# Side-chain swaps in a nanobody against MSS4

The target is the guanine nucleotide exchange factor MSS4 from Homalodisca liturata.

Target sequence: MSGNNDLNSTVDVQSLIEEGKNKQTVFCIQCPSKILCKGVGHYKEIEFSLPNAGPKKIGSEGGVDKEVLKDYWQVDNIYDFENIGYSNTVDGHKYLICADCEVGPLGWQNLETKASYLAVARVKYGD

Starting nanobody, numbered sequentially: QVQLVESGGGLAKPGGSLRLSCVATGTLSSRGLKGWYRQAPGKDRELVAEIFRNGFAIYADSVKGRFTISRDDAKNAVYLQMSDLKSEDTAVYYCNIRRGLGRNRAGDSEDYWGQGTRVTVSS

Co-folded model of the target and the binder:
Amino acid sequence: MSGNNDLNSTVDVQSLIEEGKNKQTVFCIQCPSKILCKGVGHYKEIEFSLPNAGPKKIGSEGGVDKEVLKDYWQVDNIYDFENIGYSNTVDGHKYLICADCEVGPLGWQNLETKASYLAVARVKYGD
Amino acid sequence: QVQLVESGGGLAKPGGSLRLSCVATGTLSSRGLKGWYRQAPGKDRELVAEIFRNGFAIYADSVKGRFTISRDDAKNAVYLQMSDLKSEDTAVYYCNIRRGLGRNRAGDSEDYWGQGTRVTVSS
């Protein structure tokens, strides 16, 4: 389904899910890097506050521009990513970034469980 | 092939300021997360600040509001502006570049460290 994120305010996340997994290949929001093959990520509804991935807003020095997101592709084995990078640890988690262009955060990793959560809204889809 | 060179350390008074610089040379590109860590005597190395390519920064709670990390990709440099220094900030400060790896690069990050620059805060 081309352009899912172009319709992001109105797209039902269920259209991206097949048998609990990502229906389409997942790519970086900014560059052509492949992050997940079809069917590798398990859909998970879990709330987490992620910093925004775009340019920092003017006048937001000292303040953190964050967004609570609830829809993620869960990946338990980091070697199941085709391409992913991780930040250093902060407050019990790491942030995910694109290893090629370094845009992020694309998601987060729980250090107790080692599960990685790639935000459904912060990636592109294709075939 | 990668070298990280820190500078700007030294002696400061409480309440004072220092600016640390780190320049990457060799075959390392401007890519990779860049950060500052510190290690006080008898303690483990701890994160001070880390900056994403888009400018978003992570700070340890102990330095929030006092330290600012920045990057200059044209110079392969990362900076730490330290203000309102306290004796607890006394440590060796290390520059770090961390790169994540996916299926070919996930889980095995490549950490590159500088030699460190000493910051001493005393009255």

All structures and binding effects described here are computed predictions, not measurements.

## N54→K

Binder N54, in CDR2, hydrogen-bonds to the target backbone at A53, G54 and G104. What does lysine do here?

Prediction: The swap is predicted to weaken binding. The variant cannot be placed reliably, perhaps because those bonds go unreplaced. Only improvements are carried forward, so the starting design stays.

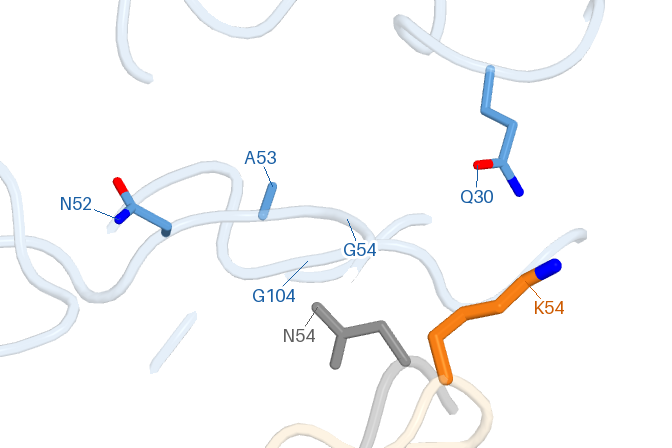
N54→K, with the old side chain gray, the new one orange and target A53, G54 and G104 blue. Dashes in these pictures mark polar contacts in a single prediction; the discussion ignores those that don't recur across predictions.

## N54→R and L101→I

What if the backbone-bonding binder N54 becomes arginine, while CDR3's L101, which grazes target I84, becomes isoleucine?

Prediction: Modelled binding is about unchanged, and neither swap is kept. R54 hydrogen-bonds to target Q30, and I101 pairs backbones with target I84. These gains may offset the loss of N54's bonds and binder R31's bond to target A99.

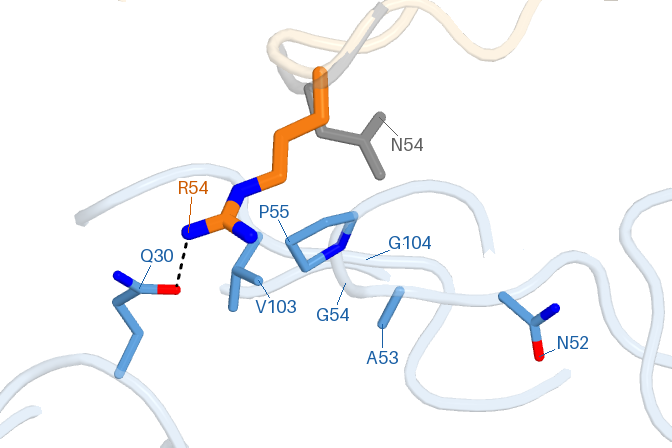
N54→R near target Q30, A53, G54 and G104.

## F52→E and R98→T

Binder F52, in CDR2, rests against target S87, Y95, I97, G104 and P105. CDR3's R98 touches target N88, near the like-charged K94. How do glutamate and threonine fare?

Prediction: The predicted effect is negative, with no dependable binding geometry. Burying a charge in a largely nonpolar patch is a plausible cause, though neither swap is isolated.

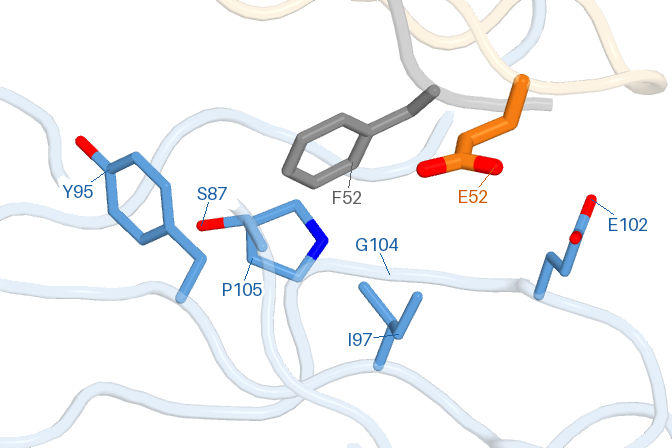
F52→E beside target Y95, I97 and P105.

## F52→P and R105→S

Binder R105, in CDR3, has no steady target contact. What if it becomes serine while proline replaces the F52 ring?

Prediction: The pair is predicted to impair binding, and the placement is uncertain. Proline probably cannot cover the patch and may distort the backbone, although serine could contribute.

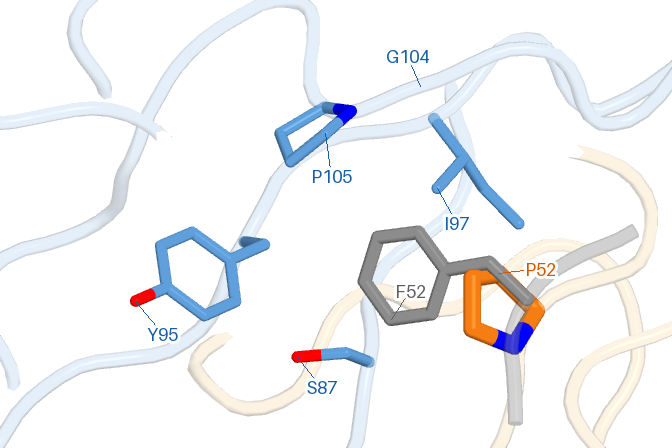
F52→P, overlaid on the earlier pose, with target Y95, I97 and P105.

## L33→Q

Binder L33, in CDR1, lies against target S87 and I97. What follows from glutamine?

Prediction: The modelled interface deteriorates, leaving no trustworthy arrangement. A polar amide likely suits target I97 less than a hydrocarbon does.

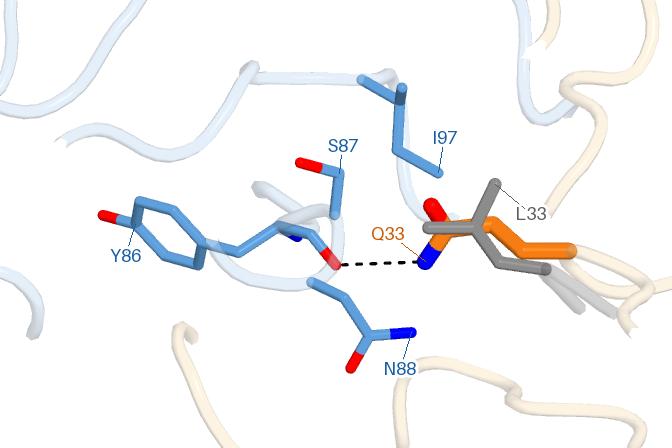
L33→Q near target S87 and I97.

## F52→W and G100→R

Binder F52 covers the patch around target Y95 and I97, while CDR3's G100 brushes target G85 and A99. What happens when both grow?

Prediction: The pair is predicted to strengthen binding greatly, giving the best design so far. W52 covers the same residues, while R100 presses on target G85 and A99 and bonds to I84's backbone. Binder L33 loses its packing, and R53 its bond to target C101. The broader ring, the added CDR3 contacts or both may outweigh these losses.

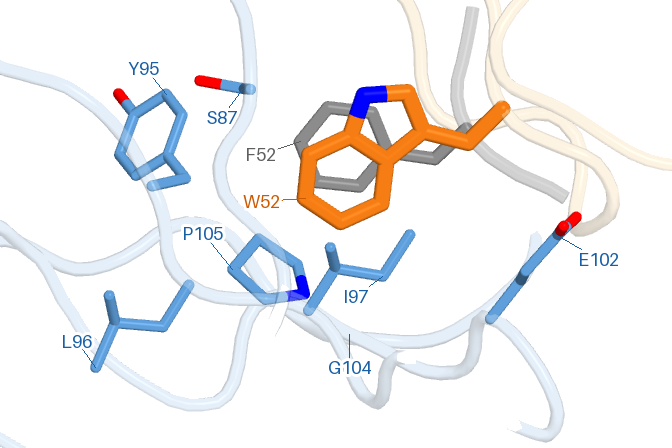
F52→W among target S87, Y95, I97 and P105.

## L33→I

Binder L33 now only skims target Y86, S87 and I97. Does its isomer behave differently?

Prediction: The predicted effect is positive, and I33 joins W52 and R100. It packs against target I97, while binder E50 gains contacts with target S87 and N88, and binder R98 bonds to target Y86's backbone. Branching nearer the backbone may seat this region better.

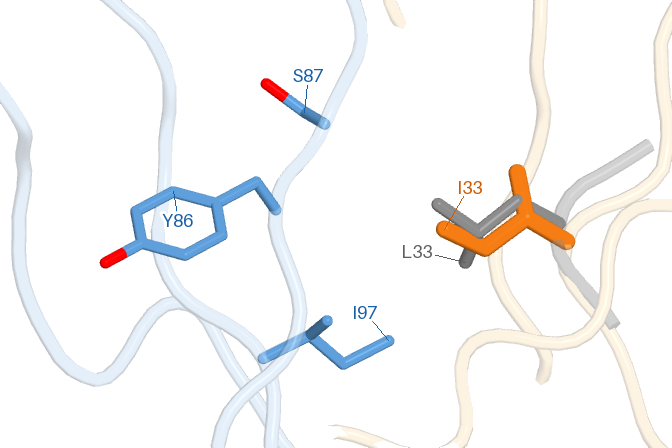
L33→I beside target Y86, S87 and I97.

## E50→R and R103→K

Binder E50, in CDR2, hydrogen-bonds to target N88's backbone and side chain. CDR3's R103 forms a salt bridge with target E82. What do arginine and lysine bring?

Prediction: The modelled interface deteriorates sharply, and no clear pose emerges. Replacing E50's hydrogen-bond acceptors with a long donor is the likelier cause, though both swaps may matter.

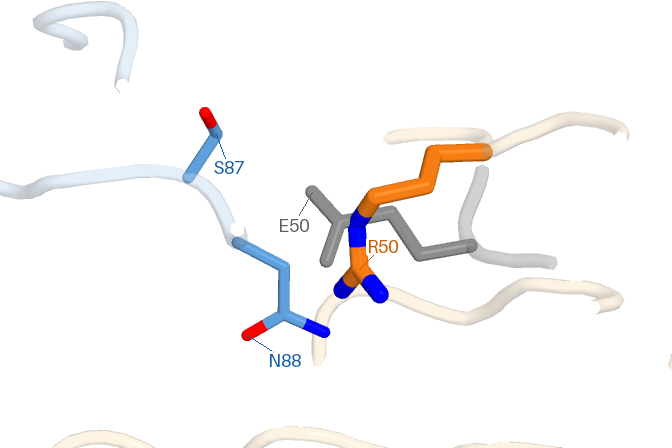
E50→R facing target S87 and N88.

## W52→F and R100→F

Binder W52 covers the target's Y95 patch, and R100 contacts target G85 and Y86, bonding to the latter's backbone. What if both become phenylalanine?

Prediction: This variant is predicted to weaken binding. F52 keeps the same partners, and F100 adds target I97 and A99 but lacks the hydrogen bond. That loss or the smaller ring at 52 may be responsible.

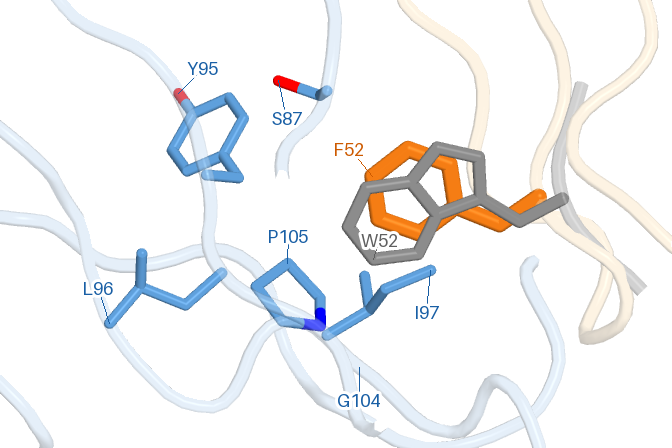
W52→F against target Y95, I97 and P105.

## R98→Q

Binder R98 donates a hydrogen bond to target Y86's backbone. How does glutamine compare?

Prediction: The predicted effect is strongly negative. Q98 bonds to target N88 instead, and binder E50 comes off target S87. Arginine's reach to the backbone seems to matter.

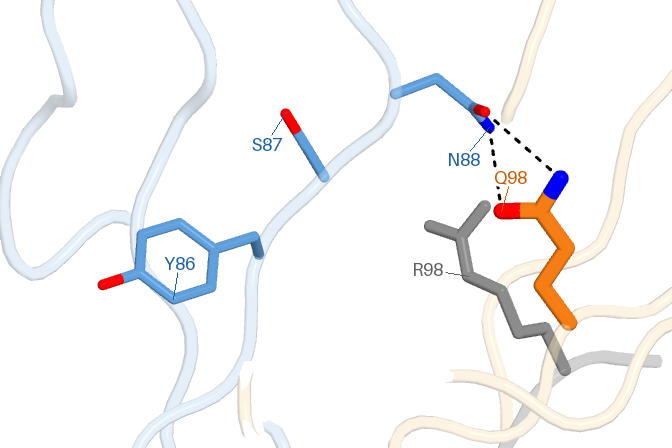
R98→Q near target Y86, S87 and N88.

## W52→F and R100→W

What if binder W52, on the target's Y95 patch, becomes phenylalanine while R100, on target G85 and Y86, becomes tryptophan?

Prediction: The pair is predicted to impair binding severely. W100 adds packing, but F52 leaves target Y95. Despite gains elsewhere, binder positions 98 and 100 lose their bonds to target Y86, and E50 loses one to target N88. Since F100 costs less in the same background, the bulkier ring may disturb its neighbours.

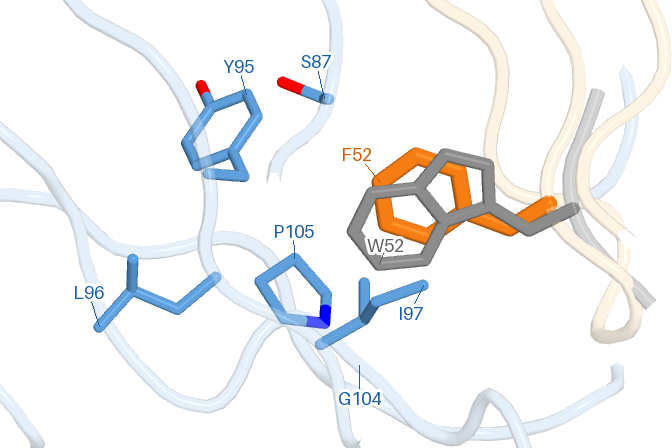
W52→F with target S87, Y95 and I97.

## E50→T and N54→D

Binder E50 bonds to target N88, and binder N54 to target G104's backbone. What do threonine and aspartate change?

Prediction: The modelled interface deteriorates greatly, with no reliable contacts to inspect. Threonine may be too short, and aspartate's side chain cannot donate a bond to a backbone carbonyl.

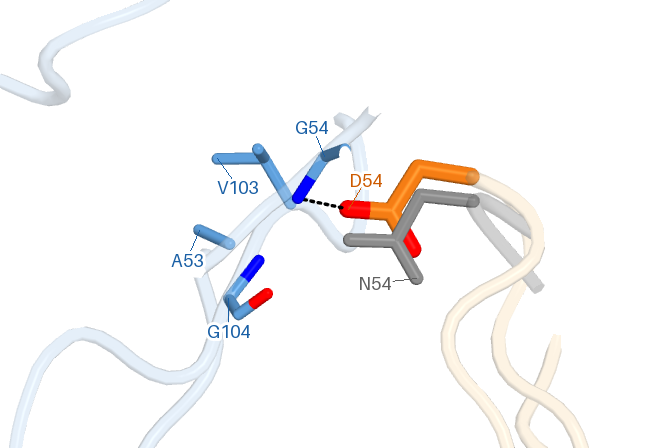
N54→D near target A53, G54 and G104.

## R100→P

Binder R100 lies along target G85 and bonds to Y86's backbone. What is the effect of proline?

Prediction: The swap is predicted to improve binding, so P100 enters the best design so far. It sits against target G85 and A99, while binder A106 meets the helix residues I78 and Y79 of the target. Proline may stiffen CDR3 in a useful shape, repaying the lost bond.

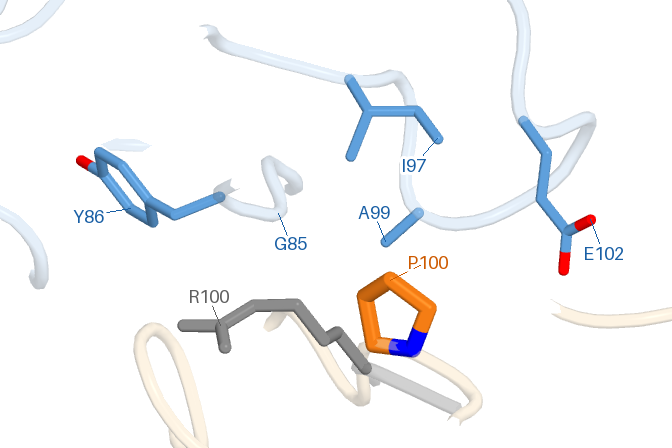
R100→P beside target G85, Y86 and A99.

## F56→Y

Binder F56, in CDR2, touches target P51, Y95 and P105. What does an added hydroxyl do?

Prediction: It is predicted to weaken binding greatly. Y56 loses target P105, binder W52 loses target L96, and binder E50 loses contacts with target S87 and N88's backbone. Accommodating the hydroxyl may shift CDR2.

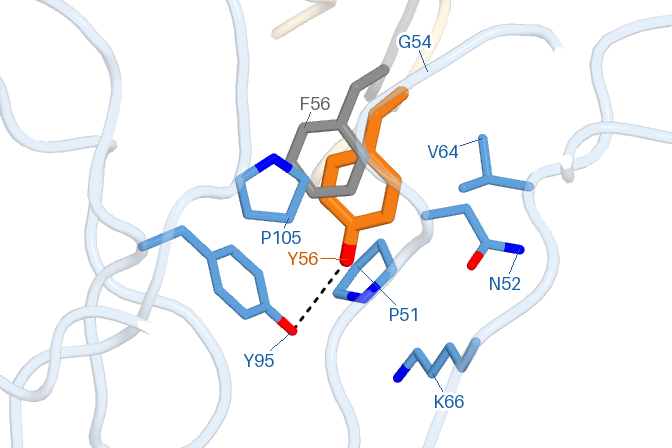
F56→Y among target P51, Y95 and P105.

## I33→L and R103→K

Binder I33 contacts target I97, and binder R103 pairs backbones with target E82. How do two conservative swaps fare?

Prediction: The predicted effect is negative. L33 still reaches target I97, but K103 loses the backbone bond, and binder E50 and W52 shed some packing. The earlier preference for isoleucine suggests that L33 bears part of the cost.

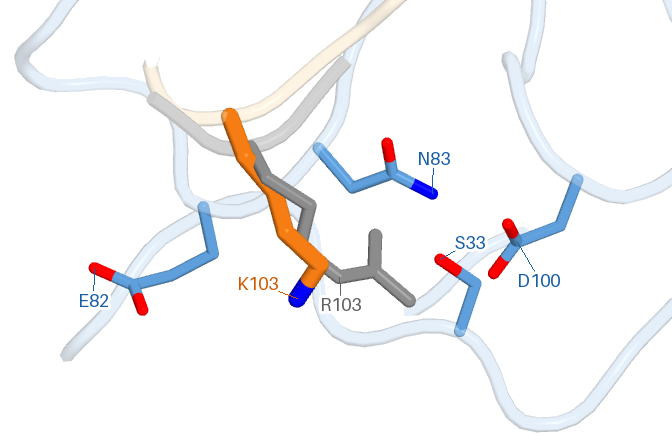
R103→K near target E82 and N83.

## I58→L

Binder I58, in CDR2, leans on target N88, V90 and Y95. What about leucine?

Prediction: The predicted effect is roughly neutral, and I58 stays. L58 retains target V90 and Y95, suggesting that these nonpolar contacts matter more than its touch on N88.

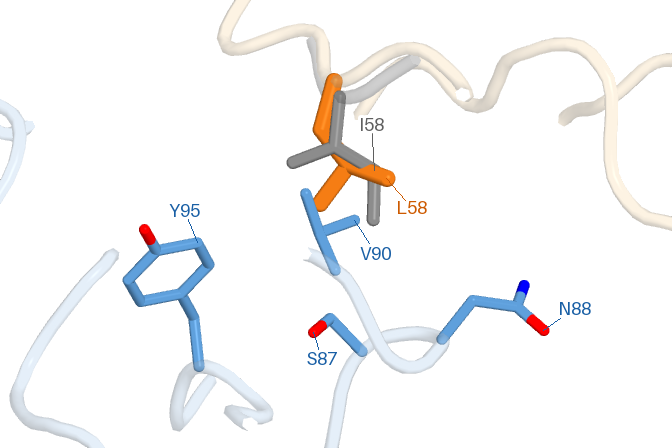
I58→L beside target N88, V90 and Y95.

## W52→F

Binder W52 now spans target S87, Y95, L96, I97, G104 and P105. What does phenylalanine do on its own?

Prediction: The swap is predicted to impair binding. F52 holds only target S87 and I97, so tryptophan's advantage, isolated here, probably comes from its larger surface.

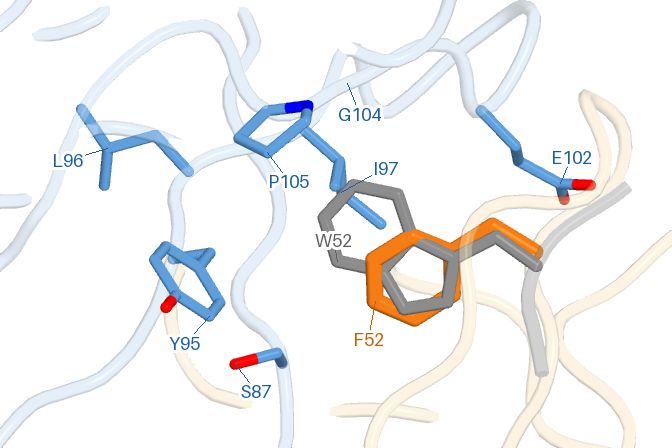
W52→F among target S87, Y95, L96 and I97.

## E50→S and W52→Q

Binder E50 grips target S87 and N88, beside W52 on the target's Y95 patch. What results from serine and glutamine?

Prediction: The modelled interface deteriorates steeply. S50 still bonds to target N88's side chain but not its backbone, and Q52 scarcely reaches target I97 and P105. Either loss could explain the drop.

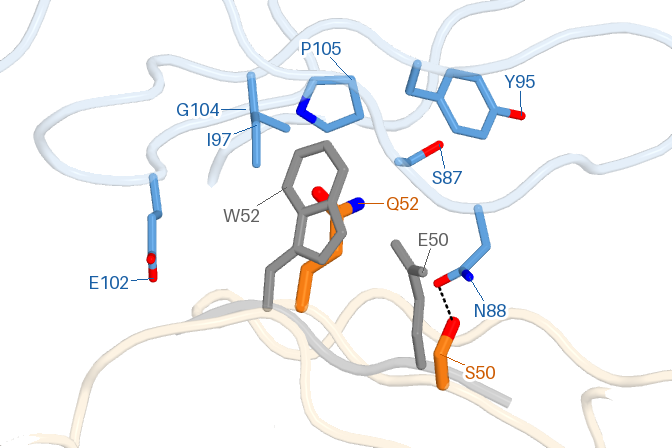
W52→Q and E50→S with target S87, N88, I97 and P105.

## What MSS4 wants from a binder

The best design overall carries L33→I, F52→W and G100→P. Its interface is modelled confidently, and its predicted binding is far better than the starting design's.

Final sequence: QVQLVESGGGLAKPGGSLRLSCVATGTLSSRGIKGWYRQAPGKDRELVAEIWRNGFAIYADSVKGRFTISRDDAKNAVYLQMSDLKSEDTAVYYCNIRRPLGRNRAGDSEDYWGQGTRVTVSS

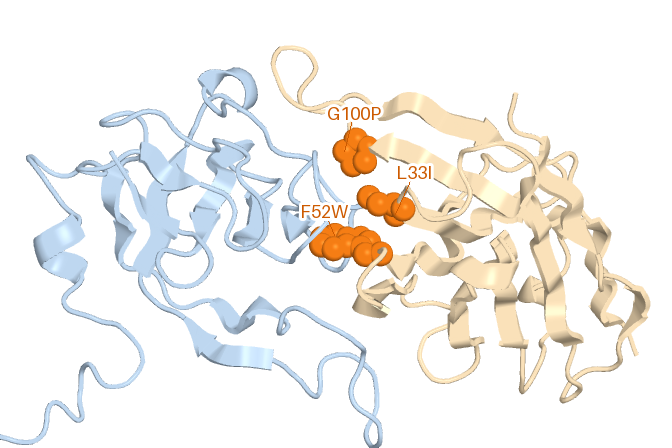
The final complex, target pale blue and binder pale orange, with changed side chains as orange spheres.

The predictions favor a nonpolar core over target Y95, I97 and P105: binder tryptophan at 52, phenylalanine at 56, isoleucine at 33, and isoleucine or leucine at 58. Around it, they favor hydrogen bonds to the target's loop backbone, from binder E50 to target N88, R98 to Y86 and, less clearly, N54 to G104 and R103 to E82. At binder position 100, compact proline fares best.

They disfavor a smaller or polar residue at 52, glutamine at 33 or 98, a hydroxyl at 56 and lysine at 54. Replacing binder E50 or putting an aromatic ring at 100 also looks unfavorable, though that evidence comes only from paired swaps.